The surface this binder covers is an exposed β-strand edge with helices and loops beside it, on a methyltransferase type 11 domain-containing protein from leotiomyceta. The binder, a 71-residue miniprotein, lays its second strand along that edge.

Target sequence: MTVPNSDPTFRNYTSKQAATYAAHRLSYPAKLYETVINHHEKTGGQFNRVLDLGCGPGNATRDIAGYFEEAIGCDAGEAMIGTAREMGGKTKIGKDIVWVIGSGEKFTGLEEVGEGTLDLITVAMAVHWFDMDKFWAQVAKALKPGGTVALWTRGSTLCSFPPHPLHKSPH

Starting binder: MSKKFKVSLHVVPDGELSDDLIEFIKAKKEKIDDASNVYTVEEAEEYIKEVEEEVKKYPDLFWIIILSEQN

Computed backbone of the complex, before any changes:
């Protein structure tokens, strides 16, 4: 007898009910990850390395890592990274997720990241914490050709992108 | 050096949807699925600013901005 999840009572749930339940477990909906991953694949993205910026305790990082050979969770908060390391997590091929203390404004300076190494960069609910000019400069250094950046937020906890100075080039 | 991106916007429910929200998503999804132009970072950010006004109106949605590096 196989139980796909740890609670047999979920066998009777419809797909919609299961997605709603998963969302209430303090994680993002499965459809959100599918949207990002399907788009990345359609645009020719590779599945070797993902960086999740502002990862906190790593909930989104763990969900995303299952699609990639290598995954990195990065957050400026030492306590958050401590929790993330205690919880751990594995990639598609069974490698440990790498957890680092760092920022969205200089992450290519991290030994674990470097330049030209990333297929996907994700920012879950945290983009307003970054200086956007510096963030985009780092993205430009870090992404492989065909790489993807995915940012998401909710309306009730809305993070507006900071306005850039009018008429300014991104570099 | 400027980077260019294809930018797309997606919305995903954060729970059960009202009928009004379902109709909004259908209309917005059709527009979003048609977005395919290549943008500089500055152009993409102006597009994102326009979307931010819509985000405020619909707090029960996750808004996903996906940028695919070009060139």
């Amino acid at each position: 007898m196989t139980v796909p999840n740890s609670d047999p009572t979920f066998r009777n749930y419809t797909s919609k009910q299961a997605a709603t339940y998963a969302a209430h477990r303090l994680s993002y909906p499965a459809k959100l990850y599918e949207t990002v991953i399907n788009h990345h694949e359609k645009t020719g993205g590779q599945f070797n390395r993902v960086l999740d910026l502002g990862c906190g305790p790593g909930n989104a990082t763990r969900d995303i890592a299952g699609y990639f050979e290598e995954a990195i969770g990065c957050d400026a908060g030492e306590a958050m990274i401590g929790t993330a390391r205690e919880m751990g997590g594995k990639t598609k091929i069974g490698k440990d997720i790498v957890w680092v203390i760092g920022s969205g404004e200089k992450f290519t300076g991290l030994e674990e990241v470097g330049e030209g190494t990333l297929d996907l960069i994700t920012v879950a609910m945290a983009v307003h914490w970054f200086d956007m000019d510096k963030f985009w400069a780092q993205v430009a250094k870090a992404l492989k050709p065909g790489g993807t950046v995915a940012l998401w937020t909710r309306g009730s906890t809305l993070c507006s992108f900071p306005p850039h100075p009018l008429h300014k080039s991104p570099h | 050096m400027s980077k260019k991106f294809k930018v797309s916007l997606h919305v995903v429910p954060d729970g059960e949807l009202s009928d009004d929200l379902i109709e909004f998503i259908k209309a917005k999804k059709e527009k979003i699925d048609d977005a395919s132009n290549v943008y500089t970072v500055e152009e993409a950010e102006e597009y994102i600013k326009e979307v931010e006004e819509e985000v405020k109106k619909y707090p029960d949605l996750f808004w996903i901005i996906i940028l695919s590096e070009q060139n």

All structures and binding outcomes here are computed predictions, not measurements. Each variant changes the running best, initially the starting binder, and is compared with it.

Say we engineer p.Pro59Leu into the binder, replacing a loop proline that rests on the target's Gly155 and Ser156. Gain, loss, or no real change in predicted binding?

Result: Loss. Leucine touches Ser156 and makes a backbone hydrogen bond to the target's Arg154, but binder Asp14 stops packing against that arginine. Proline's rigidity may help shape this loop.

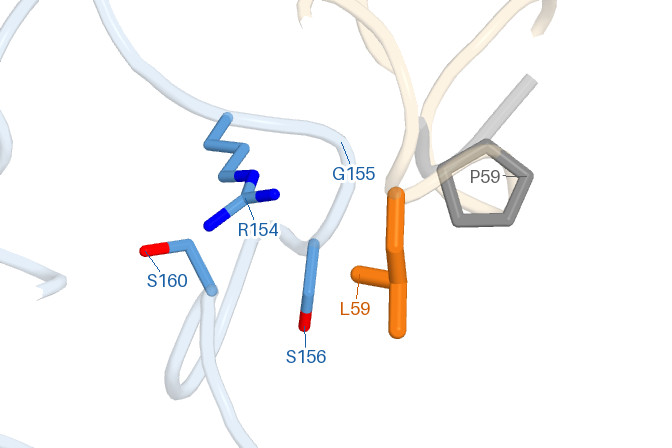
The p.Pro59Leu change near target Arg154, Gly155 and Ser156, with the old side chain gray, the new one orange and target residues blue. These views use one predicted model apiece and draw its polar contacts as dashes; the discussion ignores those that don't recur across predictions.

In the binder's second strand, Phe62 touches the target's Tyr28, Pro29, Leu32 and Arg154; Ile64 touches Leu32, Thr35 and Trp152; and Leu67 touches Trp136, Val149 and Leu151. Briefly: p.Phe62Asn, p.Ile64Phe and p.Leu67Ile together, and predicted binding?

Result: They impair it greatly. No reliable bound arrangement emerges. Altering these hydrophobic residues at once probably spoils the fit, though none can be singled out.

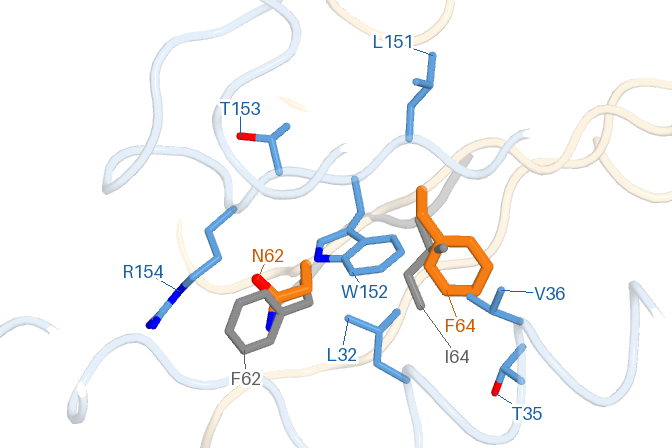
The p.Phe62Asn and p.Ile64Phe changes near target Leu32, Thr35, Trp152 and Arg154.

Binder Trp63, in the same strand, pairs its backbone with the target's Thr153. Is the p.Trp63Phe variant predicted to bind more tightly than the running best?

Result: Yes, more tightly, and it becomes the running best. The backbone bond remains, while binder Asp14 loses its packing and salt bridge with target Arg154. These contacts do not explain the gain; perhaps the smaller ring settles more easily.

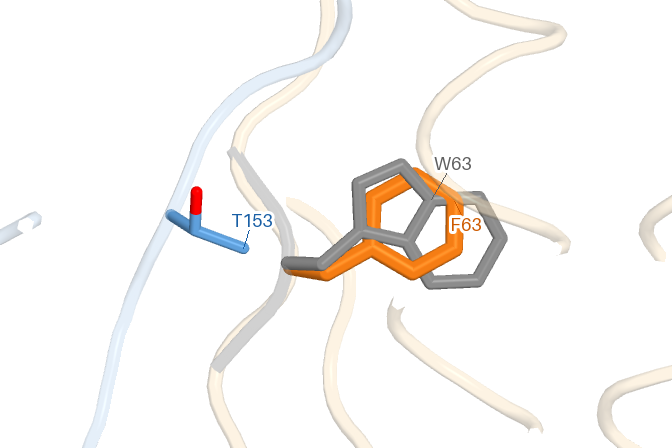
The p.Trp63Phe change beside target Thr153.

Suppose we make p.Leu67Val alone, shortening the binder side chain that meets the target's Trp136, Val149 and Leu151. Gain, loss, or no real change in predicted binding?

Result: A large loss. Valine keeps the backbone bond to Val149 but packs only against Trp136. Binder Phe5 and Ile48 also lose target contacts, suggesting that leucine's reach holds a hydrophobic cluster together.

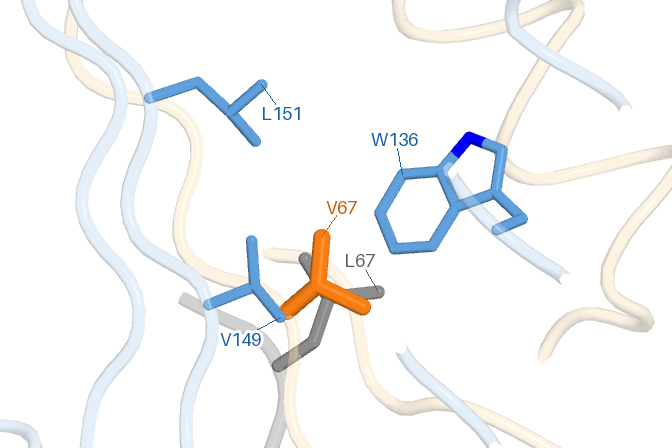
The p.Leu67Val change among target Trp136, Val149 and Leu151.

At the strand's end, binder Glu69 touches the target's Leu143 and bonds backbone to backbone with Gly147. What does p.Glu69Arg do to predicted binding?

Result: It impairs it greatly. Arginine keeps those contacts, hydrogen-bonds to Leu143's backbone and reaches the target's Lys144 and Pro145. Positive charge beside that lysine may cost more than the extra contacts return.

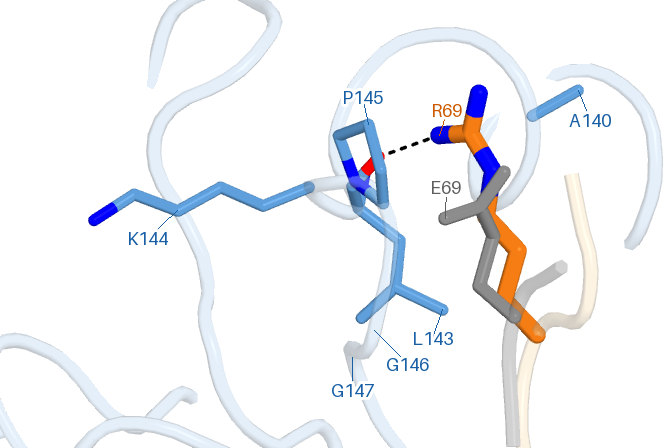
The p.Glu69Arg change beside the target loop from Leu143 to Gly147.

Phe5, in the binder's first strand, leans on the target's Trp136. Is the p.Phe5Tyr variant expected to bind more tightly than the running best?

Result: No, less tightly. Tyrosine still meets Trp136, and the contacts offer no clear explanation. Its hydroxyl may be poorly accommodated in these particular surroundings.

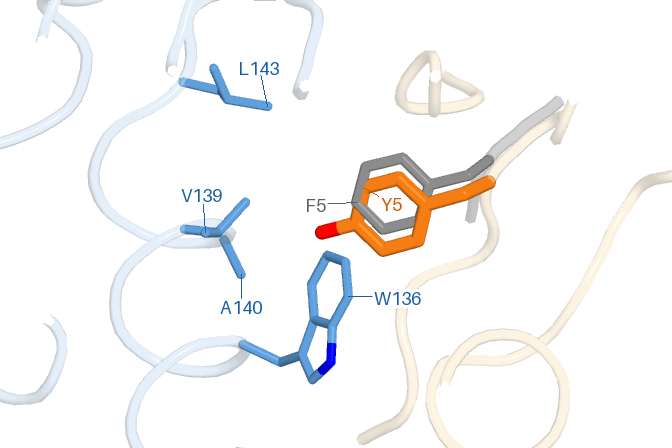
The p.Phe5Tyr change near target Trp136, Val139, Ala140 and Leu143.

Say we combine p.Val55Thr, p.Pro59His and p.Phe62Gly. The binder's helical Val55 touches target Thr153 and Arg154, Pro59 now only grazes the neighbouring target loop, and Phe62 covers the patch around target Leu32. Gain, loss, or no real change in predicted binding?

Result: Loss. Threonine finds no lasting contact, histidine skims Gly155 and Ser156, and glycine only brushes Thr153. Lost hydrophobic packing is a plausible cause, but the changes cannot be separated.

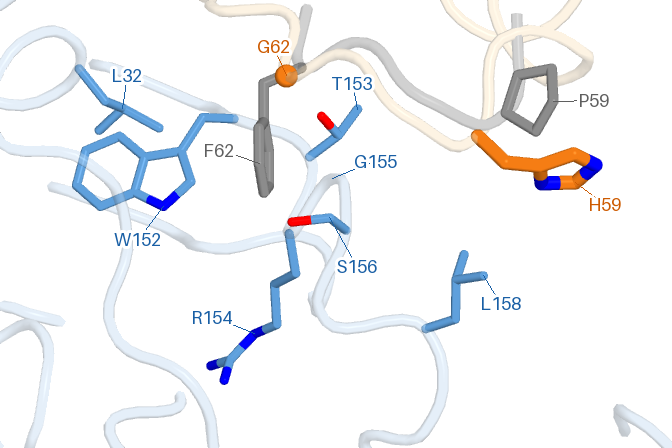
The p.Phe62Gly and p.Pro59His changes near target Leu32 and the stretch from Trp152 to Ser156.

Binder Ile64 sits against target Leu32, Thr35 and Trp152, Ile65 pairs with Leu151's backbone, and Glu69 meets Leu143 and Gly147. Briefly: p.Ile64Leu, p.Ile65Gln and p.Glu69Tyr, and predicted binding?

Result: They impair it greatly. Leucine trades Leu32 for target Val36, glutamine adds packing against Leu151, and tyrosine retains glutamate's contacts. Binder Ser8 loses its hydrogen bond to target His39. Giving up strand-favoring isoleucines or the negative charge could contribute.

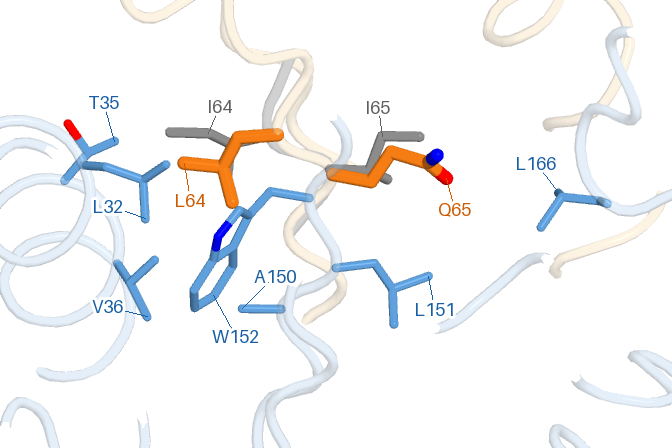
The p.Ile64Leu and p.Ile65Gln changes near target Leu32, Val36, Leu151 and Trp152.

The binder's loop residues Tyr58 and Pro59 lie lightly near target Gly155, and Ile65 pairs with target Leu151. Is a variant with p.Tyr58Trp, p.Pro59Met and p.Ile65Leu predicted to bind more tightly than the running best?

Result: No, far less tightly. No dependable complex is predicted. The loop, the strand or both may be disturbed.

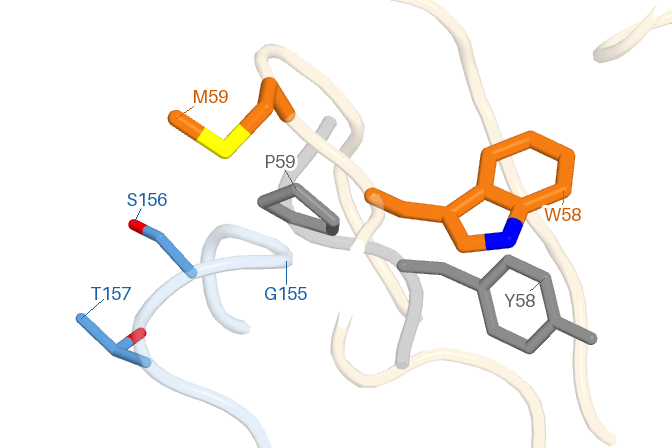
The p.Pro59Met and p.Tyr58Trp changes near target Gly155, Ser156 and Thr157.

Say we engineer p.Ile66Tyr into the binder's second strand, where isoleucine nestles against the target's helical Val36 and His39. Gain, loss, or no real change in predicted binding?

Result: A large loss. Tyrosine adds contact with target Ala150 and a hydrogen bond to Thr35's backbone, but the binder's Ser8 and Glu69 lose their bonds to His39 and Gly147. The bulky ring probably pushes its neighbours out of place.

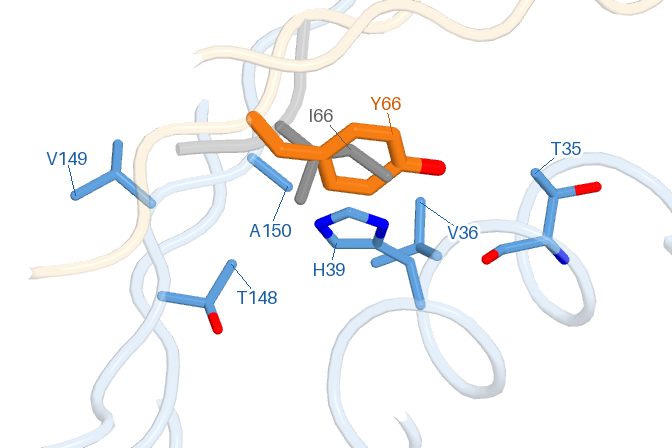
The p.Ile66Tyr change near target Thr35, Val36, His39 and Ala150.

Binder Val12 touches target Pro29 and Lys31, Glu45 touches Met132 near the like-charged Asp133, and Phe63 pairs with Thr153. How do p.Val12Leu, p.Glu45Met and p.Phe63Tyr together affect predicted binding?

Result: They impair it. Leucine swaps Pro29 for target Leu32, methionine reaches target Trp136, and tyrosine adds packing against Thr153. The loss of binder Ser8's bond to target His39 may matter, but no single change can be blamed.

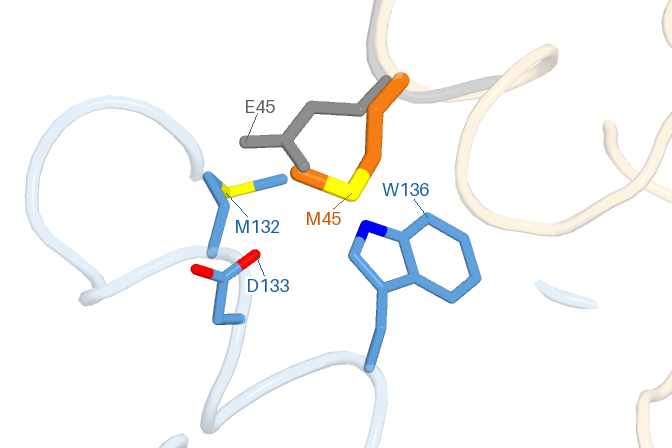
The p.Glu45Met change near target Met132, Asp133 and Trp136.

Binder Met1 has no lasting target contact, Glu45 lies by target Met132 and Asp133, and Leu67 occupies the patch beside target Trp136. Is a variant with p.Met1Leu, p.Glu45Gln and p.Leu67Gly predicted to bind more tightly than the running best?

Result: No, far less tightly. Leu1 stays clear of the target and glutamine hydrogen-bonds to Asp133, while glycine keeps only its backbone bond to target Val149. The emptied patch is the likeliest cause, given the valine result.

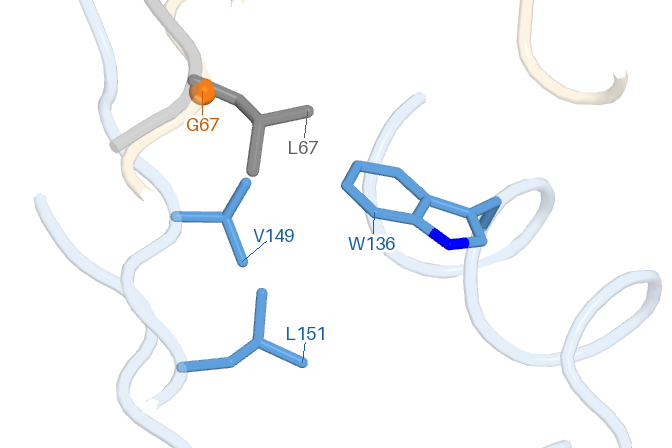
The p.Leu67Gly change among target Trp136, Val149 and Leu151.

Suppose we make p.Tyr58Ser, at a binder loop residue that merely grazes target Gly155. Gain, loss, or no real change in predicted binding?

Result: A large loss. Serine grazes Gly155 too, so local contacts explain little. Farther away, binder Phe5 loses target Trp136 and Leu67 loses Leu151, hinting that the tyrosine supports the binder's own shape.

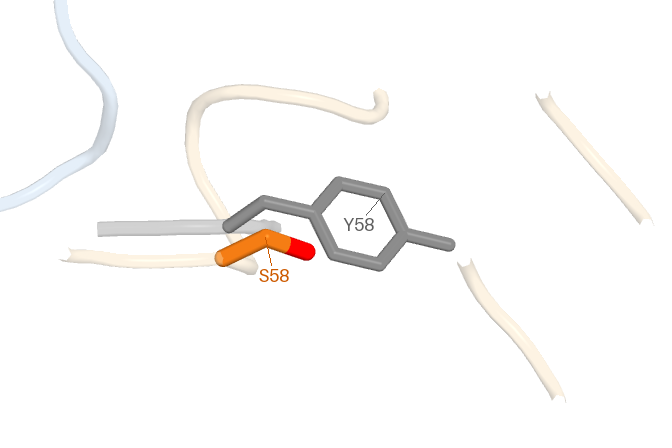
The p.Tyr58Ser change, with no target residue close enough to draw.

Binder Phe5 touches target Trp136; in the binder's second helix, Ala44 makes no lasting contact and Glu45 lies by target Met132 and Asp133. Briefly: p.Phe5Tyr, p.Ala44Val and p.Glu45Met, and predicted binding?

Result: They improve it, making this the running best. All three new side chains meet Trp136, methionine retains Met132, and binder Glu52 gains packing and a hydrogen bond with target His128. Enclosing the tryptophan while removing a charge repulsion probably helps. Credit goes to the combination, since Tyr5 alone and Met45 in other company both fared worse.

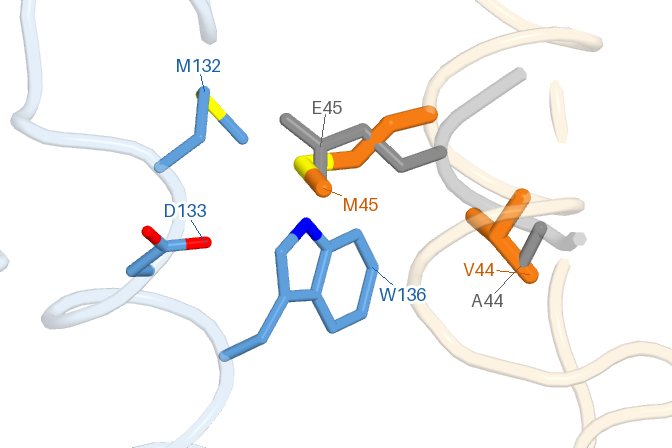
The p.Glu45Met and p.Ala44Val changes near target Met132, Asp133 and Trp136.

Asp34, in a binder loop, has no stable contact with the target. Is the p.Asp34Met variant expected to bind more tightly than the running best?

Result: No, less tightly. Methionine finds no contact either. At target Arg154, binder Asp14 gains a salt bridge and Pro59 loses a backbone hydrogen bond, which leaves the cause unclear.

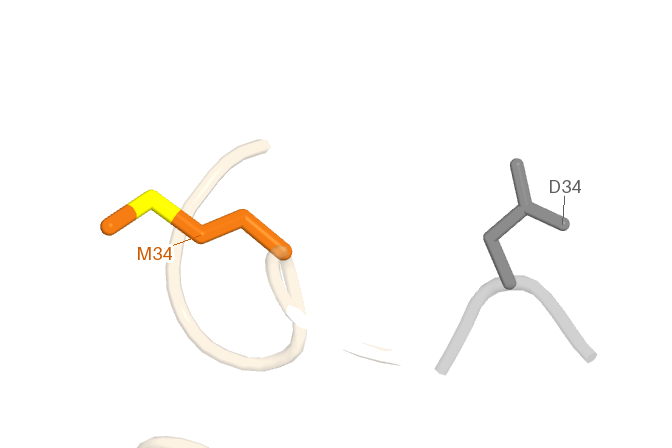
The p.Asp34Met change, with the old binder laid onto the new pose and no target residue close enough to draw.

The best design carries p.Phe5Tyr, p.Ala44Val, p.Glu45Met and p.Trp63Phe. It is predicted to bind far better than the starting binder, through a confidently modelled interface.

Final binder: MSKKYKVSLHVVPDGELSDDLIEFIKAKKEKIDDASNVYTVEEVMEYIKEVEEEVKKYPDLFFIIILSEQN

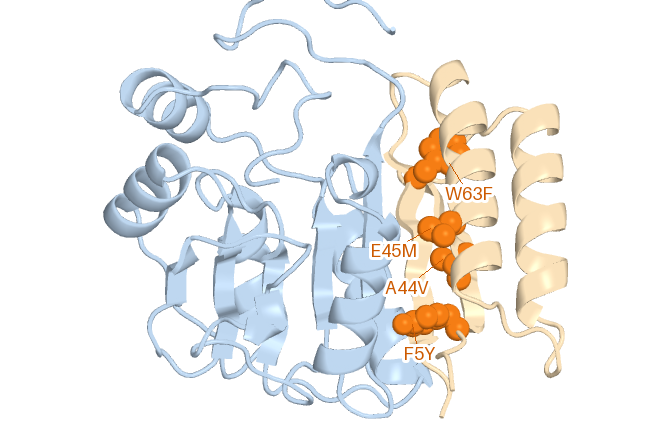
The final complex, with the target pale blue, the binder pale orange and side chains that differ from the start as orange spheres.

The predictions favor a binder strand whose positions 63, 65, 67 and 69 pair with the backbones of target Thr153, Leu151, Val149 and Gly147. Along it, they favor a full-length leucine at 67, a compact isoleucine at 66, phenylalanine over tryptophan at 63, and glutamate over arginine at 69. Hydrophobic Phe62 and Ile64 cover the area around target Leu32, though they were changed only in groups. Around target Trp136, the preferred arrangement is binder Tyr5, Val44 and Met45 together, with polar bonds from Ser8 to target His39 and Glu52 to target His128 on either side.

The predictions discourage shrinking binder position 67, crowding 66, placing positive charge near target Lys144, and replacing binder Tyr58, Pro59 or Asp34 just because they touch the target little or not at all.